A lone tryptophan, set in a helix among arginines and lysines, is the most distinctive residue of the site we are studying. Our target is a DUF559 domain-containing protein from the Parcubacteria group, possibly just one domain of it, and our binder is an antibody Fv. All structures and outcomes here are computed, so even a plausible effect on binding remains a prediction, with no measurement behind it.

The target: MTDLYNKKEYTFIRRKLRKETPKGEQILWQKLRRKTLGCKFRRQYGIGKYVVDFYCQELRLAIEVDGITHEDKADYEKERNQFLKCKNIKVLHFRSEEIFYNLDNLVEGLYNLCEELKTKL

The starting antibody: VH: EVQLVQSGAEVKKPGASVKVSCKASGYTFTDYEMYWVRQAPGQGLEWIGEIEPESGETNFNEKFKSRATLTVDTSTSTAYLELSSLRSEDTAVYYCARDGEYDYWGQGTLVTVSS VL: DIQMTQSPSSLSASVGDRVTITCKASQNILDFLAWFQQKPGKAPKGLIYSADKLESGVPSRFSGSGSGTDFTLTISSLQPEDFATYYCQQQLSWPFTFGQGTKVEIK

This is the structural model for those sequences.
Amino acid sequence: MTDLYNKKEYTFIRRKLRKETPKGEQILWQKLRRKTLGCKFRRQYGIGKYVVDFYCQELRLAIEVDGITHEDKADYEKERNQFLKCKNIKVLHFRSEEIFYNLDNLVEGLYNLCEELKTKL
Amino acid sequence: EVQLVQSGAEVKKPGASVKVSCKASGYTFTDYEMYWVRQAPGQGLEWIGEIEPESGETNFNEKFKSRATLTVDTSTSTAYLELSSLRSEDTAVYYCARDGEYDYWGQGTLVTVSS
Amino acid sequence: DIQMTQSPSSLSASVGDRVTITCKASQNILDFLAWFQQKPGKAPKGLIYSADKLESGVPSRFSGSGSGTDFTLTISSLQPEDFATYYCQQQLSWPFTFGQGTKVEIK
């Protein structure tokens, strides 16, 4: 009884704290929106039956935060990666930790990549 | 010469709905989000929500989510805010604004809700 | 929601004075803070984005500083056209809340 109640309260407290901390996806979007990198990114963009976190159609560049980390992940990810590769879509993966602690360098790197990809058009 | 031109002032009774338009010109309408802010008389600014004009994706202040609808018509480069179940405290100036490298705002639309 | 608290709610100053307005967020917003100026009867105008970056066409007497939860807008030498109300806004997470405003009156 006590262990169950303690786990419940602990979970609730942790969930409340996480609700007050911005997600990596949300943080990165504020740096991608408004054509800040010189190209338009869209959120939650559908490509075939798959959805990517961010996508720039001009550059065929997709960005994923934390990736797919749930059930049936290995087979789903393999099919998804193969589909995107077949569509000539470059995919970048970032972890929320990387975004939160290294945002300036990450954004600078993204800017440089976007500029490089523009020259190959 | 980005311009956001809003529809004219409205007077409404409690329980009615209002639809404010915001016509954009001078830029590619689908390249930037459009957001809505209101300001009650003598009060500060209150963010209502935003819409991504190409996808139609919206994000709302939870306070308005059940009563507010944001739409766009990309063929006319026009954004719309519809607010239903109006109350007297909804009396305010409603602004559309485009986010981006330069900050552009409509002239505001006064909505008065009185019995 | 992230609460934004400005100080002071109003102030009076003379032309040429240095004016400082502060803004405090209820949680860490990194550098995702903007400052706006609003004159009576007019729509707001953006001054500062990303805490310390000047919007295009904004006079250099305006500057912003801070990160995390504590932010400051400074007008280094107040001009007659700076009579206005100033708002901060956090731009990290929806809803993008505003501070309550600071009215700057010229003596």

Numbering runs sequentially along each chain, with no antibody scheme applied. The tryptophan is target Trp29, and it shares a helix with Gln26, Ile27, Gln30, Lys31, Arg33 and Arg34, while nearby loops supply Lys35, Lys40, Arg42 and Arg43. The heavy chain meets this positive surface mostly with acids, and the light chain brings leucines and aromatic rings. Each round mutates the working design, the best so far, and is compared with it.

Should we expect heavy-chain E54L together with light-chain F96H to boost binding?

Result: No, expect a decline. Heavy-chain Glu54, in CDR-H2, lies against target Arg42 and forms a salt bridge with it, while light-chain Phe96, in CDR-L3, rests on target Gln30. Leucine cannot pair with a charge, and histidine is smaller and more polar than phenylalanine. The variant cannot be placed reliably on the target, so its contacts are unknown, and either mutation could be responsible.

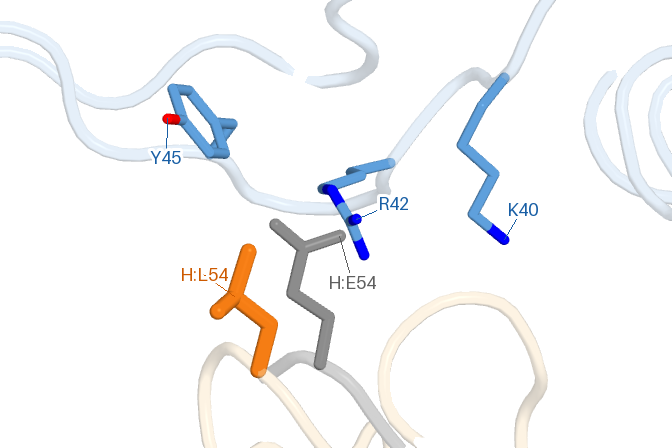
Heavy-chain E54L near target Lys40, Arg42 and Tyr45, with the old side chain gray, the new one orange and the target's residues blue. Only one of the repeated predictions is pictured each time, with dashes for its possible hydrogen bonds; the text counts only contacts that most of the models share.

How do heavy-chain E54T and light-chain Q27M change predicted binding?

Result: They erode it. Threonine is too short and lacks the charge to replace the bridge from heavy-chain Glu54 to target Arg42. Light-chain Gln27, in CDR-L1, lies against target Glu20 and hydrogen-bonds to its backbone, a bond methionine is poorly equipped to make. No dependable pose emerges, and we cannot divide the loss between the two.

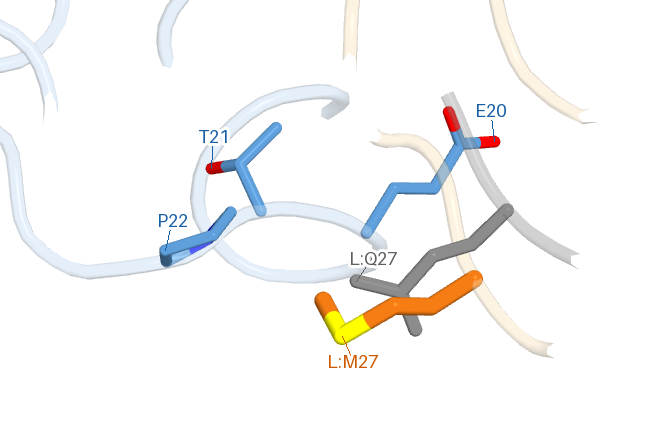
Light-chain Q27M beside target Glu20, Thr21 and Pro22.

Is heavy-chain E50Y with light-chain S93P an upgrade?

Result: No, a predicted downgrade. Heavy-chain Glu50, in CDR-H2, forms a salt bridge with target Arg33, and tyrosine swaps that charge for a bulky ring. Light-chain Ser93 only grazes target Gln26, but proline restricts the backbone and could reshape CDR-L3. Both explanations are plausible, and with the variant's position uncertain we cannot choose.

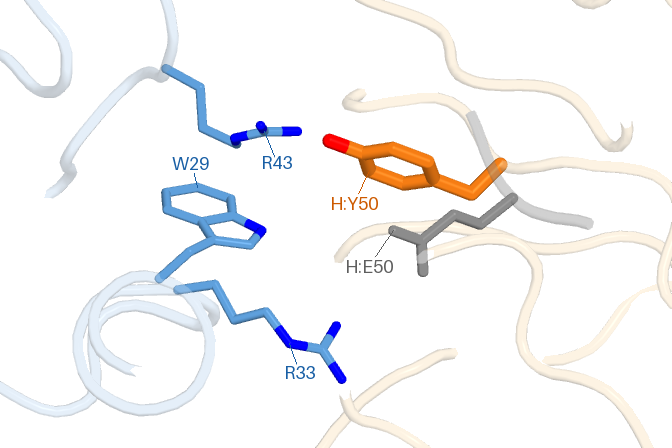
Heavy-chain E50Y with target Trp29, Arg33 and Arg43.

Is heavy-chain E54N, on its own, something we would regret ordering?

Result: Probably, since predicted binding gets worse. Asparagine stays polar, but it is shorter than glutamate and neutral, and the complex again has no trustworthy arrangement. This time the position is isolated. Leucine, threonine and asparagine all remove the acid facing target Arg42, which suggests that the charge matters here.

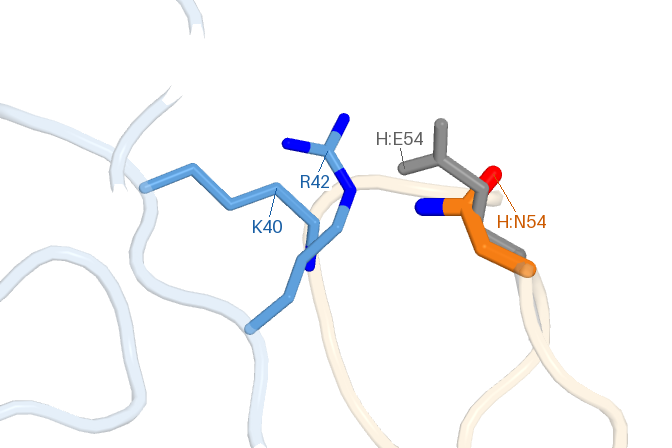
Heavy-chain E54N, laid onto the earlier design's pose, near target Lys40 and Arg42.

Does light-chain W94R sacrifice predicted binding strength?

Result: Yes, the modelled strength falls. Light-chain Trp94, in CDR-L3, spreads its broad ring against target Gln26, Trp29 and Arg43. Arginine gives up that surface and brings a positive charge to a site already rich in them. Lost packing and repulsion are reasonable inferences, though there is no firm pose to check them against.

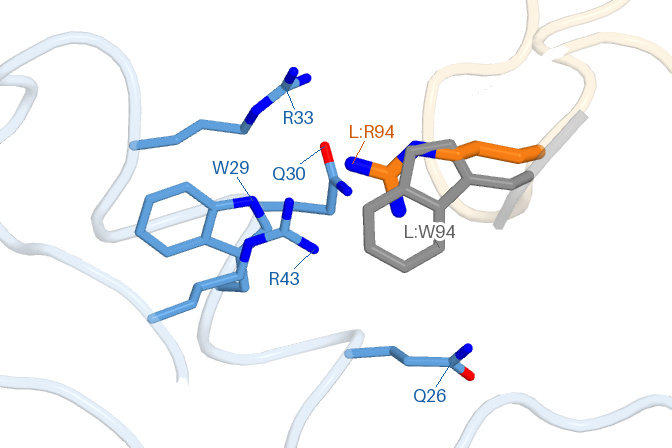
Light-chain W94R among target Gln26, Trp29, Gln30, Arg33 and Arg43.

Should we expect a boost from heavy-chain D31Q?

Result: No, a decline is predicted. Heavy-chain Asp31, in CDR-H1, leans on target Lys35 and pairs with its charge. Glutamine can hydrogen-bond but cannot form a salt bridge. Its actual contacts remain unresolved, so the missing charge is only our likeliest explanation.

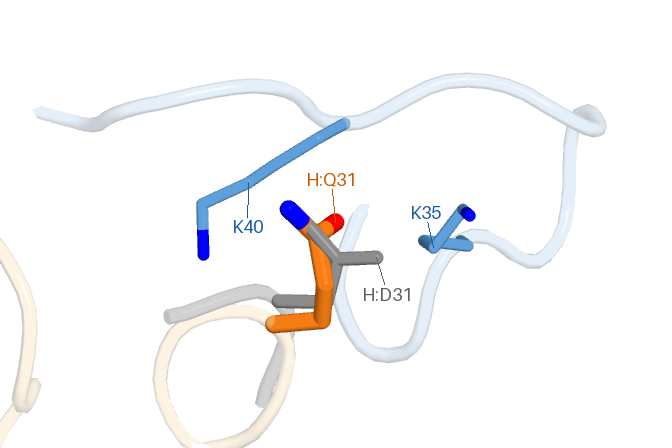
Heavy-chain D31Q near target Lys35 and Lys40.

What does light-chain L92F do to binding in the model?

Result: It weakens the modelled binding. Light-chain Leu92, in CDR-L3, nestles against target Pro22 and Ile27, a nonpolar patch on a largely charged surface. Phenylalanine is also hydrophobic, but it is larger and flat, and the variant finds no convincing placement. The patch may be selective about shape as well as chemistry.

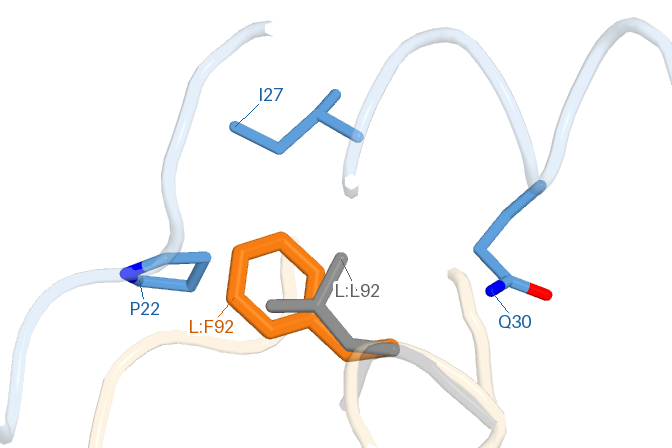
Light-chain L92F, laid onto the earlier design's pose, with target Pro22, Ile27 and Gln30.

Does heavy-chain E52G count as an upgrade?

Result: No, it computes as a downgrade. Heavy-chain Glu52 forms a salt bridge with target Lys40. Glycine removes the entire side chain and may also loosen CDR-H2, and either effect could explain why the pose becomes uncertain. We are still working from the starting sequence.

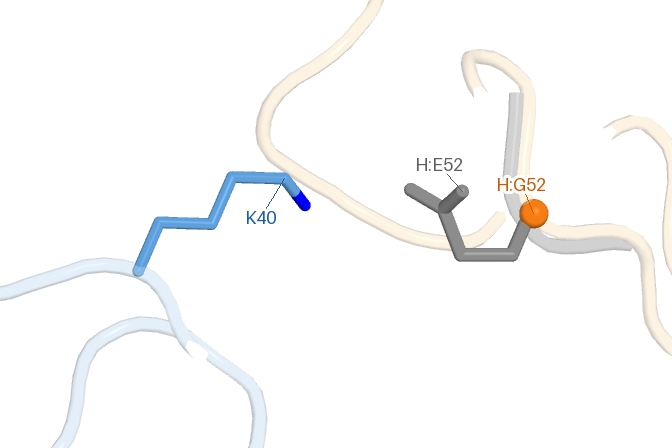
Heavy-chain E52G, laid onto the earlier design's pose, facing target Lys40.

Would we regret ordering heavy-chain E33F together with heavy-chain E57Q?

Result: No, predicted binding improves greatly, and this becomes the working design. Heavy-chain Glu33, in CDR-H1, had formed a salt bridge with target Arg33. The new phenylalanine lies against both that arginine and target Trp29, and an aromatic ring suits both neighbours. In CDR-H2, heavy-chain Glu57 had paired with target Arg43, whereas the glutamine makes no lasting contact.

The interface also adjusts elsewhere. Heavy-chain Glu54 gains a salt bridge to target Lys40, heavy-chain Glu101 makes a backbone-to-backbone hydrogen bond with target Arg34, and the backbone of light-chain Leu92 bonds to target Gln26. Meanwhile heavy-chain Tyr32 leaves target Arg34, and light-chain Leu92 leaves target Pro22.

Two salt bridges have been given up, perhaps affordably in the case of target Arg33 because heavy-chain Glu50 and Asp99 also serve it. The ring is a tempting explanation for the gain, but neither mutation is tested alone, so the credit belongs to the pair.

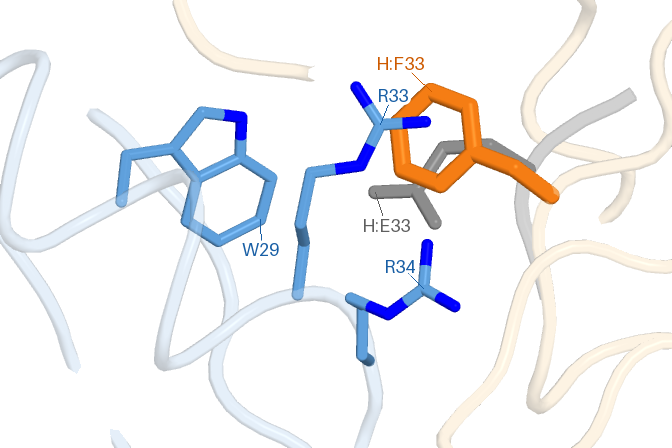
Heavy-chain E33F with target Trp29, Arg33 and Arg34.

Does light-chain D31A cost us any predicted strength?

Result: No, strength is expected to stay about the same. Light-chain Asp31, in CDR-L1, bridges to target Lys31 but also sits near the like charge of target Asp104. Alanine keeps hold of neither, so losing an attraction and a repulsion together may roughly cancel. We keep the aspartate.

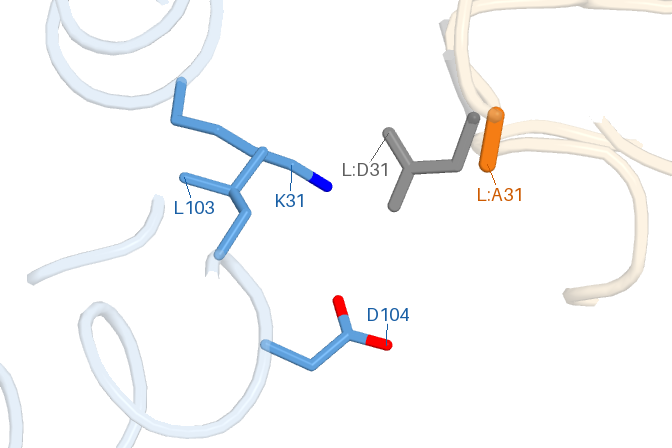
Light-chain D31A near target Lys31, Leu103 and Asp104.

Should we expect light-chain D52T to strengthen binding?

Result: Yes, a boost is predicted, and the mutation joins the working design. Neither aspartate nor threonine at this CDR-L2 position makes steady contact with the target. Elsewhere, light-chain Leu92 regains target Pro22 and light-chain Trp94 settles against target Gln30. An indirect effect on how the light chain sits is possible, but the contacts do not reveal the cause.

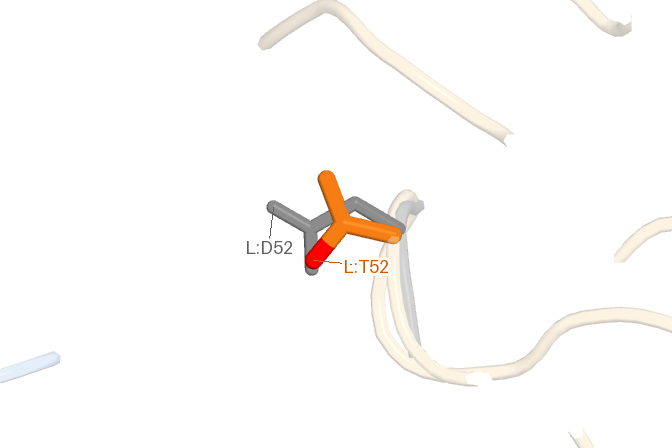
Light-chain D52T, with no target residue close enough to draw.

How does light-chain L92S change the computed binding?

Result: It erodes the computed binding severely. In the working design, light-chain Leu92 covers target Pro22 and Ile27 while its backbone hydrogen-bonds to target Gln26 and Gln30. Serine keeps only the bond to Gln30, and light-chain Trp94 also loses its packing on that target glutamine. With a larger ring and a small polar group both faring worse, we can infer that this patch favors an aliphatic side chain of about leucine's size.

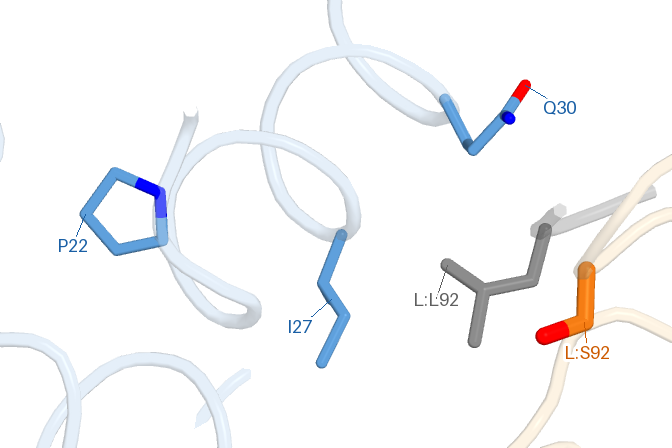
Light-chain L92S with target Pro22, Ile27 and Gln30.

Is heavy-chain D103V an upgrade?

Result: Yes, a predicted upgrade, and we carry it forward. This CDR-H3 position has no sustained contact with the target as either aspartate or valine, and no contacts are gained or lost elsewhere. A branched, nonpolar side chain might alter the loop's preferred shape, but that is conjecture, and the contacts leave the gain unexplained.

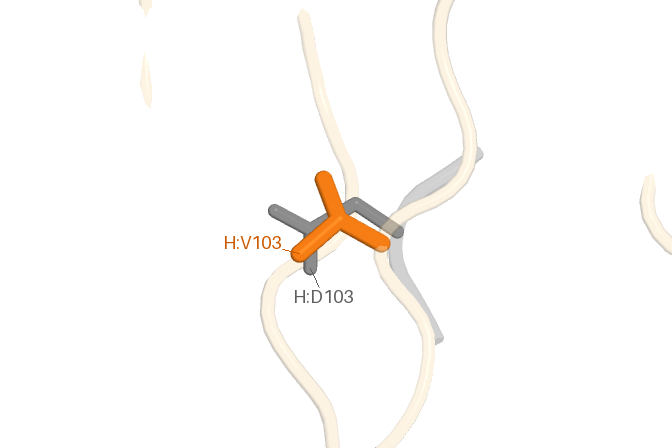
Heavy-chain D103V, with no target residue near enough to be shown.

Are heavy-chain T30E and Y32D a pair we would regret ordering?

Result: Probably, as binding is predicted to worsen. In CDR-H1, heavy-chain Thr30 hydrogen-bonds through its backbone to target Lys40, and heavy-chain Tyr32 by now rests on target Lys35. The new glutamate merely brushes Lys40, and the aspartate only skims target Arg33 and Lys35. Heavy-chain Glu54 also loses its bridge to target Lys40, and light-chain Trp94 comes off target Gln30. We cannot separate the two mutations, but neither acid makes a salt bridge, which suggests that adding negative charge helps little unless it is well placed.

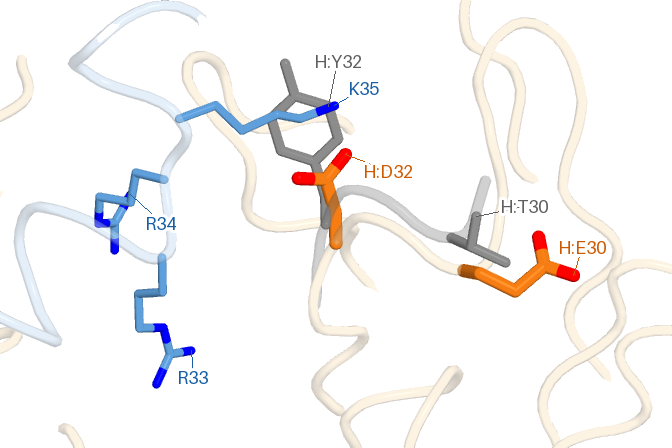
Heavy-chain Y32D and T30E with target Arg33, Arg34 and Lys35.

Does heavy-chain D31E sacrifice binding strength in the prediction?

Result: No, predicted strength is about preserved. The longer glutamate keeps the salt bridge to target Lys35, while its packing shifts from that lysine to target Lys40, and heavy-chain Thr30 loses its backbone bond to Lys40. Recall that neutral glutamine here fared worse, albeit in the starting design. Charge seems to matter more than length, and the aspartate stays.

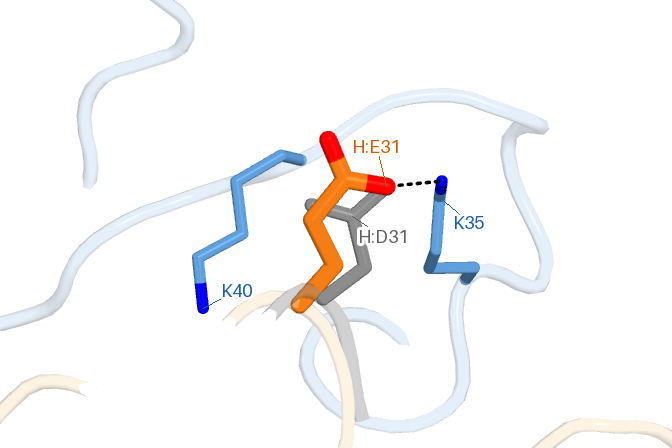
Heavy-chain D31E beside target Lys35 and Lys40.

The best design overall carries heavy-chain E33F, E57Q and D103V with light-chain D52T. It is predicted to bind far better than the start, and its interface is modelled with confidence.

Its sequence: VH: EVQLVQSGAEVKKPGASVKVSCKASGYTFTDYFMYWVRQAPGQGLEWIGEIEPESGQTNFNEKFKSRATLTVDTSTSTAYLELSSLRSEDTAVYYCARDGEYVYWGQGTLVTVSS VL: DIQMTQSPSSLSASVGDRVTITCKASQNILDFLAWFQQKPGKAPKGLIYSATKLESGVPSRFSGSGSGTDFTLTISSLQPEDFATYYCQQQLSWPFTFGQGTKVEIK

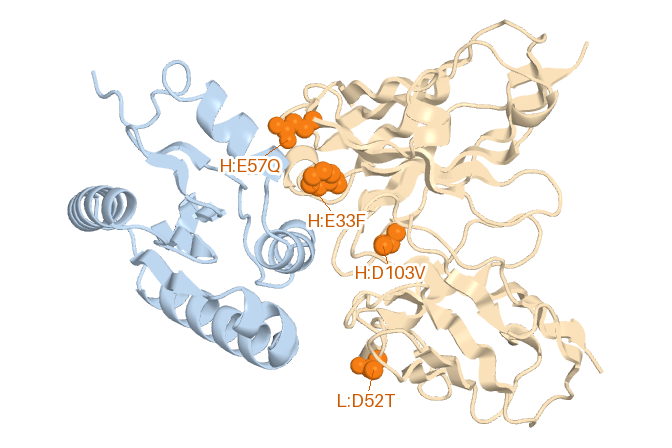
The whole final complex, with the target pale blue, the binder pale orange and the side chains that differ from the start as orange spheres.

So what does this target want from a binder? The predictions favor well-placed acids on the heavy chain: Asp or Glu at 31 for target Lys35, Glu52 and Glu54 for target Lys40 and Arg42, and Glu50 and Asp99 for target Arg33 and Arg34. The evidence is most direct at 31, 52 and 54, since Glu50 changes only in company and Asp99 is never varied.

They also favor close packing along the target's helix. Heavy-chain Phe33, introduced together with Gln57, covers target Trp29 and Arg33. Light-chain Leu92 fits target Ile27, and light-chain Trp94 lies on target Gln26 and Gln30, with light-chain Leu30, Phe32 and Phe96 completing the nonpolar surface. Away from the contacts, threonine at light-chain 52 and valine at heavy-chain 103 are preferred to aspartate, while the acid at light-chain 31 appears optional.

The predictions count against neutralizing the acids that face target Lys35, Lys40 and Arg42, putting arginine at light-chain 94, swapping light-chain Leu92 for a ring or a small polar group, and trading heavy-chain Thr30 and Tyr32 together for extra acids.